# A nanobody against an NAD(P)-binding domain-containing protein from Eurotatoria

The starting design is a nanobody (VHH) that rests its three CDR loops and part of its framework against two helices, and the loops beside them, of an NAD(P)-binding domain-containing protein from Eurotatoria.

Target sequence: MATSLDNTKGNIVIVGATGNTGLQLVAQALERNYKVTALVRNPEKLAALEHKHLEVITCDLMNPLELTAHMEGRIAVLSALGQPGLQISAITLYEDSMKSIVTAMRNAKVKRLICVTSFYTKYQPDIYPFKFKLIIRPMIGRHLDSMFIMEEYLEKECQDLDYTIVRPPRLLDDRMIEKEVKVNENGYFFPGESTANRIPRANVARFMLDILKEEKYIRQAVAIDMSAM

Starting design: DVQLVESGGGLVQAGGSLRLSCAASGFTESSYMMYWGRQAPGKGREWVSGINVENGEIAYAKSVKGRFTISRDNAKNTLYLQMNNLKPEDTALYYCARLYHGSKTKKYWGQGTQVTVSS

Predicted structure:
């Protein structure tokens, strides 16, 4: 069996593709001439979207053999699962789904992973802004702790992968802002700097695709934010 | 040339059973995963069941778990799907696929075998 020649940049897997950040990832990846394999539980948000380079696949993210079948020949996995917001879902959801994804990646020999979590995932109230104790922790602390468990899984058990953890602040649905994103390597936020503490989902997606192309932040976590201006 | 040939499909009444086979030939490299998929008229492809040949792990789609059994015969390089308690919604073209490690990682598909379940 022979493969046909194509002119795309390769085929990437996007999980969390029906969330607002995930939709931005799909749209921008297609615009950059990637093939996109969107793995979804419920495809309704993508039902009207047709593109010759987009394949929408309904699958069970907790079934690593099923995931493996759809990762063969892909160059990377980009994950927008569990984007910040008020969710009362099971606390282990982020870790369990990431373990399933990692198992499938290993089976299919896909090494590049870029996933999105959040500011403040590690519990460090003495160095975070005071609003962390008063507002952020009471509202979403269990969500942050669940994301941190997943980050620790990647860092402690996935050194065979080229993962990057992207930690944004409050996500906005606003259109993309044409400014460079500030980066704090290995940070959980921006201490001592005046930054926006908010970022459009479109800018998060652009950053993820930029670092995919540039092959940056391998086996690292980075906090990102817009400048204060 | 590598080839996957499915057989064993046919017409069966609801509640009945069929056994599908997928014979593989022309493969010179080891496979790490084999699976069954299906495609009903007017619908996308659906993963049904798979086996990781390196560690023996088996999984099933929720819709078939408890009714279908995947197995293989390494000596004959053949993958099987035993389908019991068939329902009209199981009507589809069933195909097998094989993933293998090689200098170029590839996925191969058979032509499929039709299963039709009448009510």
């Amino acid at each position: 069996m022979a493969t046909s020649l194509d002119n795309t940049k390769g085929n990437i897997v996007i999980v969390g593709a029906t969330g607002n950040t995930g939709l931005q990832l799909v749209a921008q990846a297609l615009e950059r001439n990637y093939k996109v394999t969107a793995l979804v539980r419920n495809p309704e948000k993508l039902a009207a979207l047709e593109h010759k380079h987009l394949e929408v696949i309904t699958c069970d993210l907790m079934n690593p053999l099923e995931l493996t079948a759809h990762m063969e020949g892909r160059i990377a996995v980009l994950s927008a699962l569990g984007q910040p917001g008020l969710q009362i879902s099971a606390i282990t959801l982020y870790e369990d789904s990431m373990k399933s994804i990692v198992t499938a990646m290993r089976n299919a020999k896909v090494k590049r992973l870029i996933c999105v979590t959040s500011f403040y995932t590690k519990y460090q109230p003495d160095i975070y802004p005071f609003k962390f104790k008063l507002i952020i922790r009471p509202m979403i602390g269990r969500h942050l702790d669940s994301m941190f468990i997943m980050e620790e899984y990647l860092e402690k058990e996935c050194q065979d992968l080229d993962y990057t953890i992207v930690r944004p602040p409050r996500l906005l649905d606003d259109r993309m802002i044409e400014k460079e994103v500030k980066v704090n390597e290995n940070g959980y936020f921006f201490p001592g700097e005046s930054t926006a503490n908010r970022i459009p989902r479109a800018n998060v997606a652009r950053f993820m695709l930029d670092i995919l192309k540039e092959e940056k932040y391998i086996r690292q976590a980075v906090a990102i934010d817009m400048s204060a201006m | 040339d590598v080839q996957l040939v499915e057989s064993g499909g046919g017409l069966v009444q609801a509640g009945g059973s069929l056994r599908l086979s997928c014979a593989a030939s022309g493969f010179t490299e080891s496979s790490y995963m084999m699976y069954w998929g299906r495609q009903a008229p007017g619908k996308g492809r659906e993963w049904v069941s798979g086996i990781n040949v390196e560690n023996g792990e088996i999984a099933y789609a929720k819709s078939v778990k408890g009714r279908f059994t995947i197995s293989r015969d390494n000596a004959k390089n053949t993958l099987y799907l035993q389908m019991n308690n068939l329902k009209p919604e199981d009507t589809a073209l069933y195909y097998c696929a094989r993933l293998y490690h090689g200098s170029k990682t590839k996925k191969y598909w058979g032509q499929g075998t039709q299963v039709t379940v009448s009510s």

Residues are numbered sequentially along each chain, with no antibody numbering scheme. All structures and outcomes here come from a prediction model, and real binding may differ.

One target helix presents Leu65, Glu66, Thr68 and Ala69. The binder's Met33 lies across target Leu65, Thr68 and Ala69, and its Trp47 covers target Asn63, Leu65 and Glu66. Binder Ala59 and Tyr35 meet target Leu65 and Ala69, respectively.

In the following loop, target Glu72 hydrogen-bonds with binder Tyr32 and lies against binder Leu99, Thr105 and Lys107. That lysine also hydrogen-bonds to the backbone of target Ala69. Near the end of the second helix, binder Tyr32 touches target Asn107, and binder His101 touches target Lys109.

Each variant is made from, and compared with, the current lead, the best design so far. Initially this is the starting design.

## CDR2 and CDR3 around target Leu65 and Glu72

Ala59→Ile is predicted to impair binding severely. In the lead, this CDR2 alanine sits directly against target Leu65, while the variant has no reliable placement on the target. Isoleucine is usually a good partner for leucine, so the likely problem is a lack of room for a larger, branched side chain.

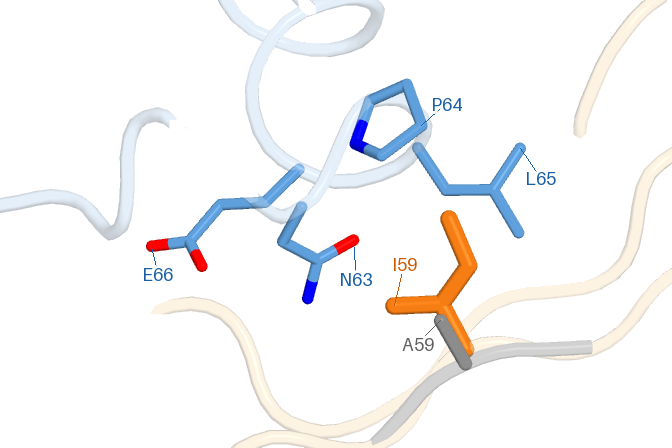
Ala59→Ile is overlaid on the lead's pose, with the old side chain in gray, the new one in orange, and target Asn63, Pro64, Leu65 and Glu66 in blue. The close-ups each come from a single predicted structure, whose polar contacts are dashed; the text goes by what most predictions agree on, which may be fewer bonds.

Asn52→Trp/Ala59→Tyr ranks far lower than the lead. Binder Asn52 only grazes target Leu65 and Asn107, and Ala59 adjoins the same leucine. With two aromatic rings in their place, the model cannot settle on a pose. Crowding would fit the isoleucine result, though either mutation could be responsible.

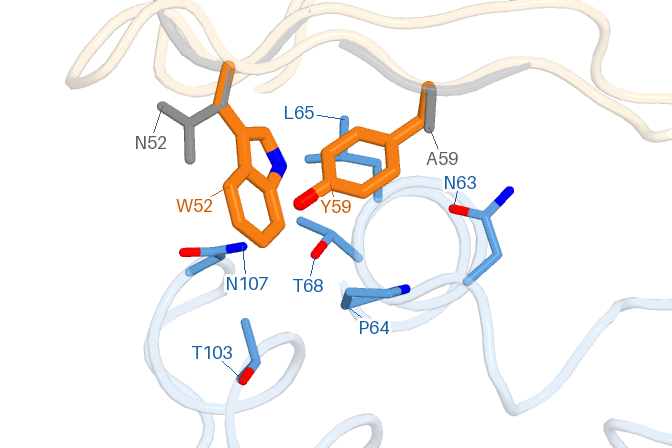
Asn52→Trp/Ala59→Tyr is overlaid on the lead's pose near target Leu65, Thr68 and Asn107.

With Leu99→Phe/Tyr108→His, predicted affinity decreases sharply. Binder Leu99 lies against target Glu72, whereas binder Tyr108 has no consistent partner. The new contacts are uncertain. A rigid ring may fit poorly where the leucine sits, but an effect of the histidine on CDR3 cannot be excluded.

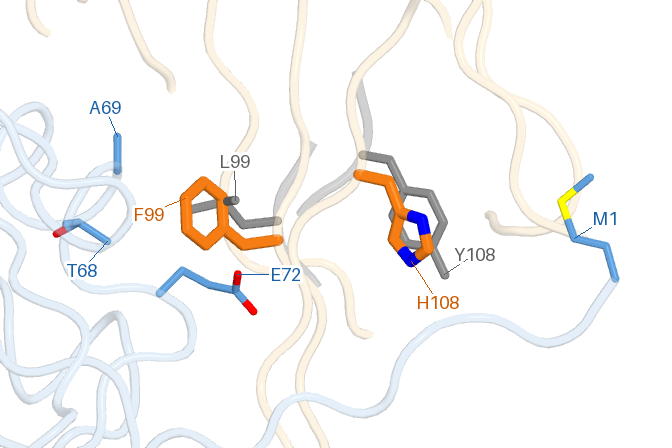
Leu99→Phe/Tyr108→His is shown with target Met1, Thr68, Ala69 and Glu72.

Glu57→Ile/Tyr108→Ile is less likely to bind, by the model. Binder Glu57 brushes target Leu65, and Tyr108 makes no steady contact. A hydrophobic residue near that leucine looks reasonable, yet no dependable pose emerges, and the sparse original contacts do not explain the loss.

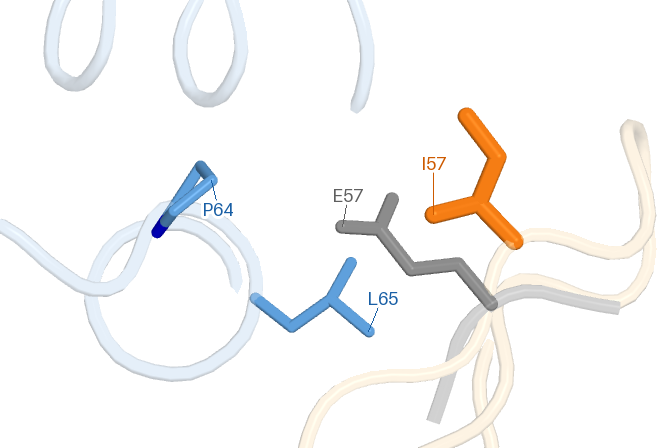
Glu57→Ile appears beside target Pro64 and Leu65.

Gly50→Trp/Thr105→Tyr is expected to reduce affinity greatly. Binder Gly50 just reaches target Leu65, and Thr105 rests against target Glu72. The variant's placement is unresolved. Both mutations add considerable bulk close to the target, so either might keep the surfaces from meeting.

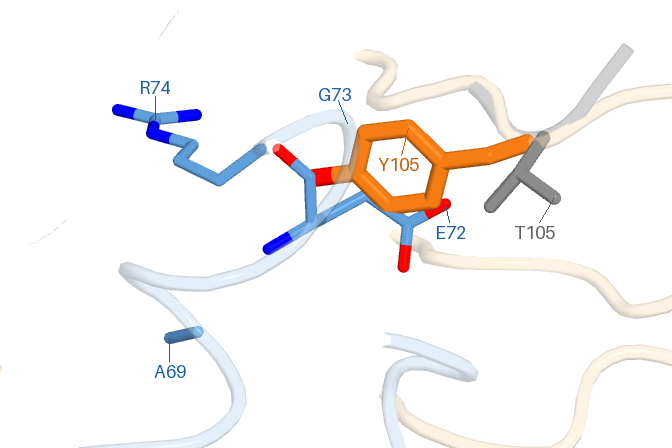
Thr105→Tyr is superimposed on the lead's pose near target Ala69, Glu72, Gly73 and Arg74.

Leu99→Tyr/Lys107→His ranks much lower. Both original residues contact target Glu72, and the lysine supplies the hydrogen bond to the backbone of target Ala69. The variant gives no trustworthy contacts to compare. Histidine, shorter and mostly uncharged, may be a poor substitute beside a glutamate, and a ring at binder position 99 is again a possible cause.

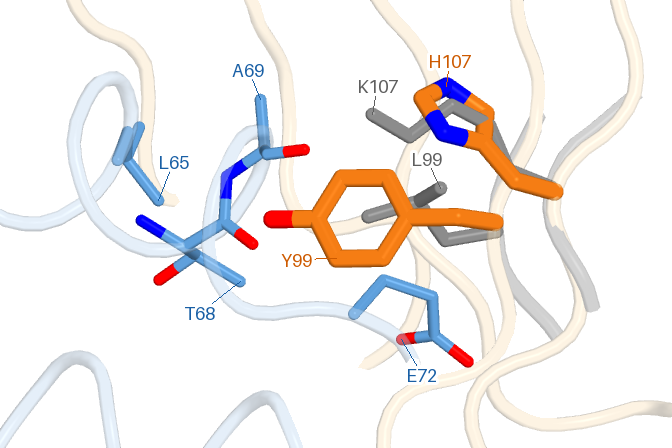
Leu99→Tyr/Lys107→His is superimposed on the lead's pose with target Leu65, Thr68, Ala69 and Glu72.

Asn52→Glu/Asn55→Thr brings a large decrease in predicted affinity. Binder Asn52 lightly touches target Leu65 and Asn107, while binder Asn55 has no stable contact. The variant cannot be placed with confidence. A charge at the interface could be costly, or losing the asparagines could alter the CDR2 turn.

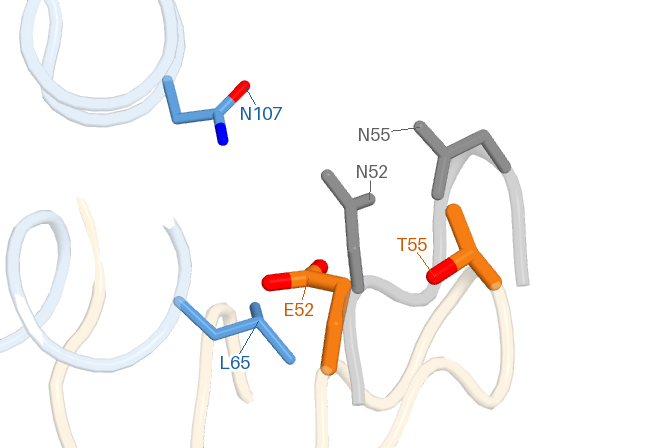
Asn52→Glu/Asn55→Thr is drawn with target Leu65 and Asn107.

Thr105→Val is predicted to impair binding. The threonine contacts target Glu72, and with valine the pose becomes uncertain. These side chains have nearly the same shape, with a methyl replacing a hydroxyl, so the result suggests that polarity matters beside this charged target residue.

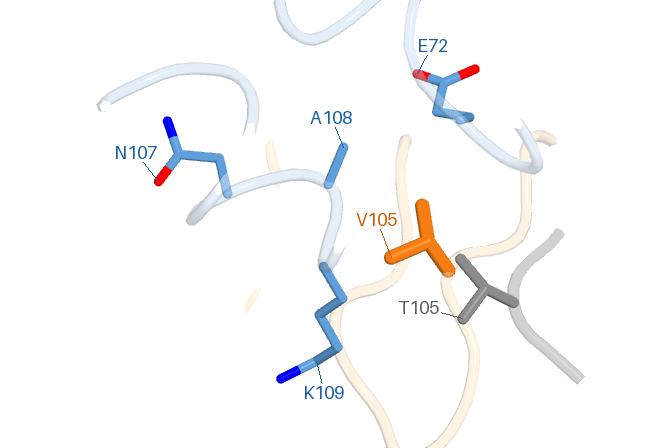
Thr105→Val is shown with target Glu72, Asn107, Ala108 and Lys109.

## Contacts along the two target helices

Tyr35→Val/Ala59→Ile is far less likely to bind, by the model. The original residues meet target Ala69 and Leu65, respectively, and the variant has no clear binding mode. Ala59→Ile alone already carries a large predicted penalty, so this pair says little about binder Tyr35.

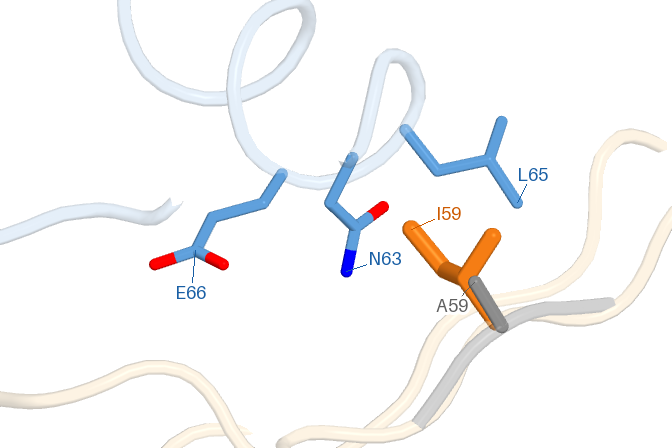
Ala59→Ile is placed on the lead's pose beside target Asn63, Leu65 and Glu66.

Tyr100→Leu/His101→Phe leaves predicted affinity about the same. Binder position 100 loses a faint contact with target Glu72, and the ring at position 101 trades target Lys109 for target Asn107. One contact may compensate for another at this edge. The mutations are not carried forward.

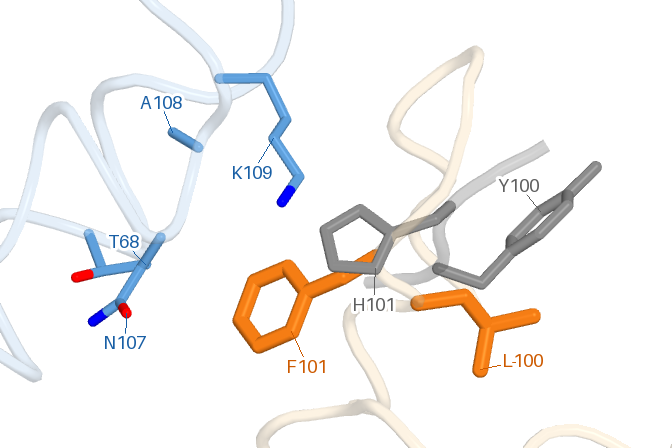
Tyr100→Leu/His101→Phe appears with target Thr68, Asn107, Ala108 and Lys109.

Leu99→Gln/Thr105→Trp is expected to reduce affinity substantially. Both original side chains flank target Glu72, and their replacements cannot be located reliably. Glutamine gives up leucine's hydrophobic surface, while tryptophan may crowd the site. Aromatic and polar replacements of Leu99 have now both accompanied large losses, although always with a second mutation.

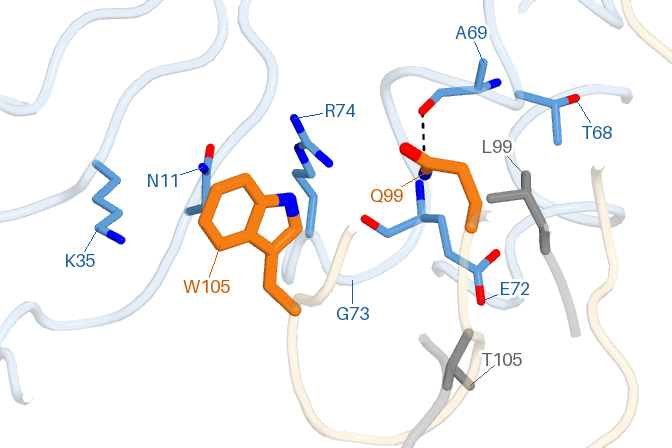
Leu99→Gln/Thr105→Trp is shown among target residues including Thr68, Ala69, Glu72 and Arg74.

Met33→Val/His101→Gln ranks lower than the lead, which is still the starting design. Binder Met33 spans target Leu65, Thr68 and Ala69, and His101 meets target Lys109. The variant's pose is doubtful. Valine may be too short to cover the helix as methionine does, but the glutamine could also contribute.

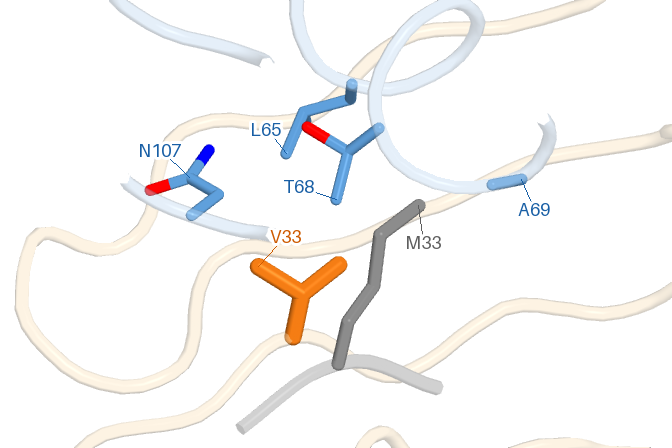
Met33→Val is drawn with target Leu65, Thr68, Ala69 and Asn107.

## The interface rim and the target's N-terminus

Lys106→Gly is expected to enhance affinity, and this variant becomes the current lead. The lysine only skims target Met1, while the glycine makes a light contact with target Glu72. Glycine permits backbone angles that other residues disfavor, so it may let CDR3 settle closer to the glutamate.

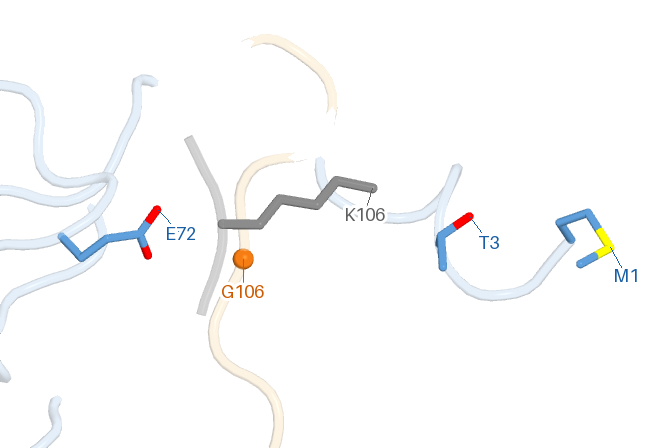
Lys106→Gly is shown with target Met1, Thr3 and Glu72.

With Met34→Glu/Ile51→Val, predicted affinity increases, and both mutations join Gly106 in the lead. Binder position 34 has no steady target contact before or after, and position 51 stays at the fringe of target Leu65. The gains appear elsewhere: binder Tyr32 now lies against target Glu72, while binder His101 hydrogen-bonds to the backbone of target Asn107 and touches target Ala108. This suggests an indirect adjustment of the loops, which cannot be assigned to either mutation alone.

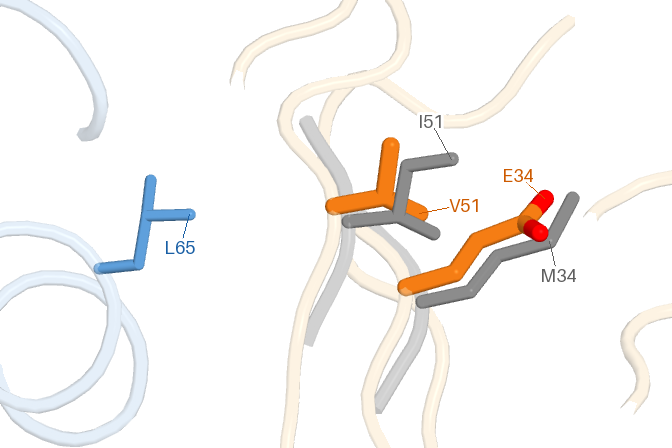
Met34→Glu/Ile51→Val appears with target Leu65.

Tyr100→His/Tyr108→Phe is predicted to impair binding markedly. In the current lead, binder Tyr100 grazes target Glu72, and Tyr108 now rests on target Met1. Although both replacements keep a ring, the model finds no convincing pose. These peripheral contacts do not account for so large a loss.

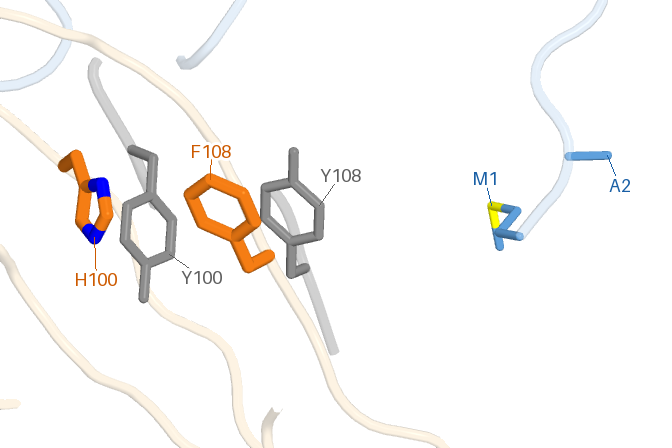
Tyr100→His/Tyr108→Phe is drawn with target Met1 and Ala2.

Thr105→Ser/Tyr108→Arg ranks higher and becomes the current lead. Binder Thr105 by now touches target Glu72 only lightly, as does the serine, while the arginine gives up the tyrosine's contact with target Met1. That contact therefore seems dispensable. Serine keeps the small, hydroxyl-bearing character that the valine, tyrosine and tryptophan variants lose, but the contacts do not reveal which mutation helps, or why.

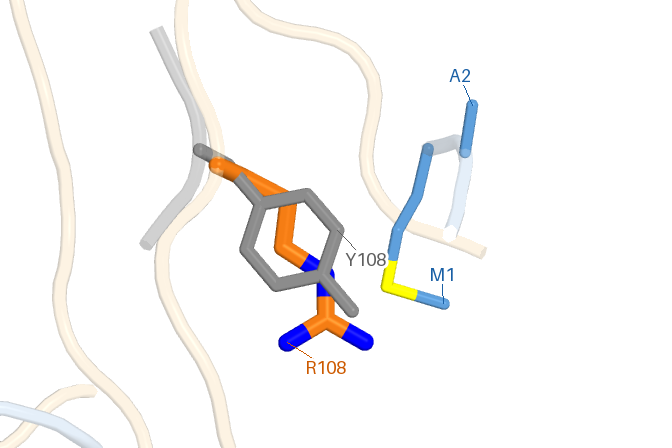
Tyr108→Arg is shown with target Met1 and Ala2.

Val51→Trp is about as likely to bind as the lead, by the model, and is not kept. The valine's marginal contact with target Leu65 disappears, and the tryptophan finds no steady partner. This side chain probably points away from the interface, which would explain why its bulk is tolerated.

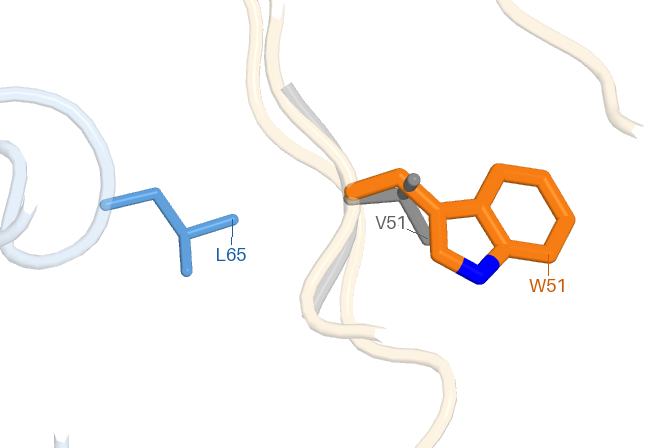
Val51→Trp appears with target Leu65.

## The whole interface

The best design overall carries Met34→Glu/Ile51→Val/Thr105→Ser/Lys106→Gly/Tyr108→Arg. It ranks far higher than the start, and its interface is predicted with confidence.

Final design: DVQLVESGGGLVQAGGSLRLSCAASGFTESSYMEYWGRQAPGKGREWVSGVNVENGEIAYAKSVKGRFTISRDNAKNTLYLQMNNLKPEDTALYYCARLYHGSKSGKRWGQGTQVTVSS

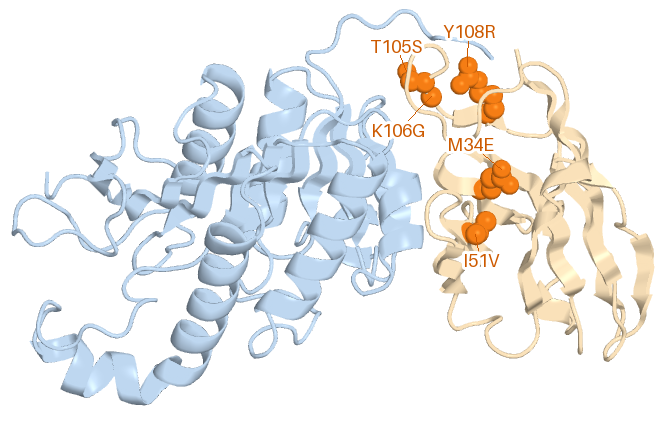
The final complex shows the target in pale blue and the binder in pale orange, with side chains that differ from the start as orange spheres.

The predictions favor a close-fitting, largely hydrophobic surface over the target helix bearing Leu65, Thr68 and Ala69. The binder supplies it with a long, flexible Met33, aromatic Tyr35 and Trp47, an aliphatic Leu99 and a small Ala59. Binder Glu57 also lies against target Leu65.

Around that patch, they favor polar partners. Target Glu72 takes hydrogen bonds from binder Tyr32 and the backbone of Gly106, with a small hydroxyl-bearing residue nearby at binder position 105. Binder Lys107 bonds to the backbone of target Ala69. Binder Asn52 hydrogen-bonds to target Asn107, and binder His101 to that residue's backbone, though a variant with phenylalanine at 101 is tolerated. In the framework, binder Arg45 forms a salt bridge with target Glu55.

The clearest things to avoid are a larger side chain at binder position 59 and a nonpolar one at 105. Paired mutations also argue, less directly, against replacing binder Met33, Leu99 or Lys107, and against large rings at positions 50, 52 and 105. Overall, the predictions favor preserving the central contacts and adjusting the residues around them, with a compact, flexible stretch of CDR3 beside target Glu72.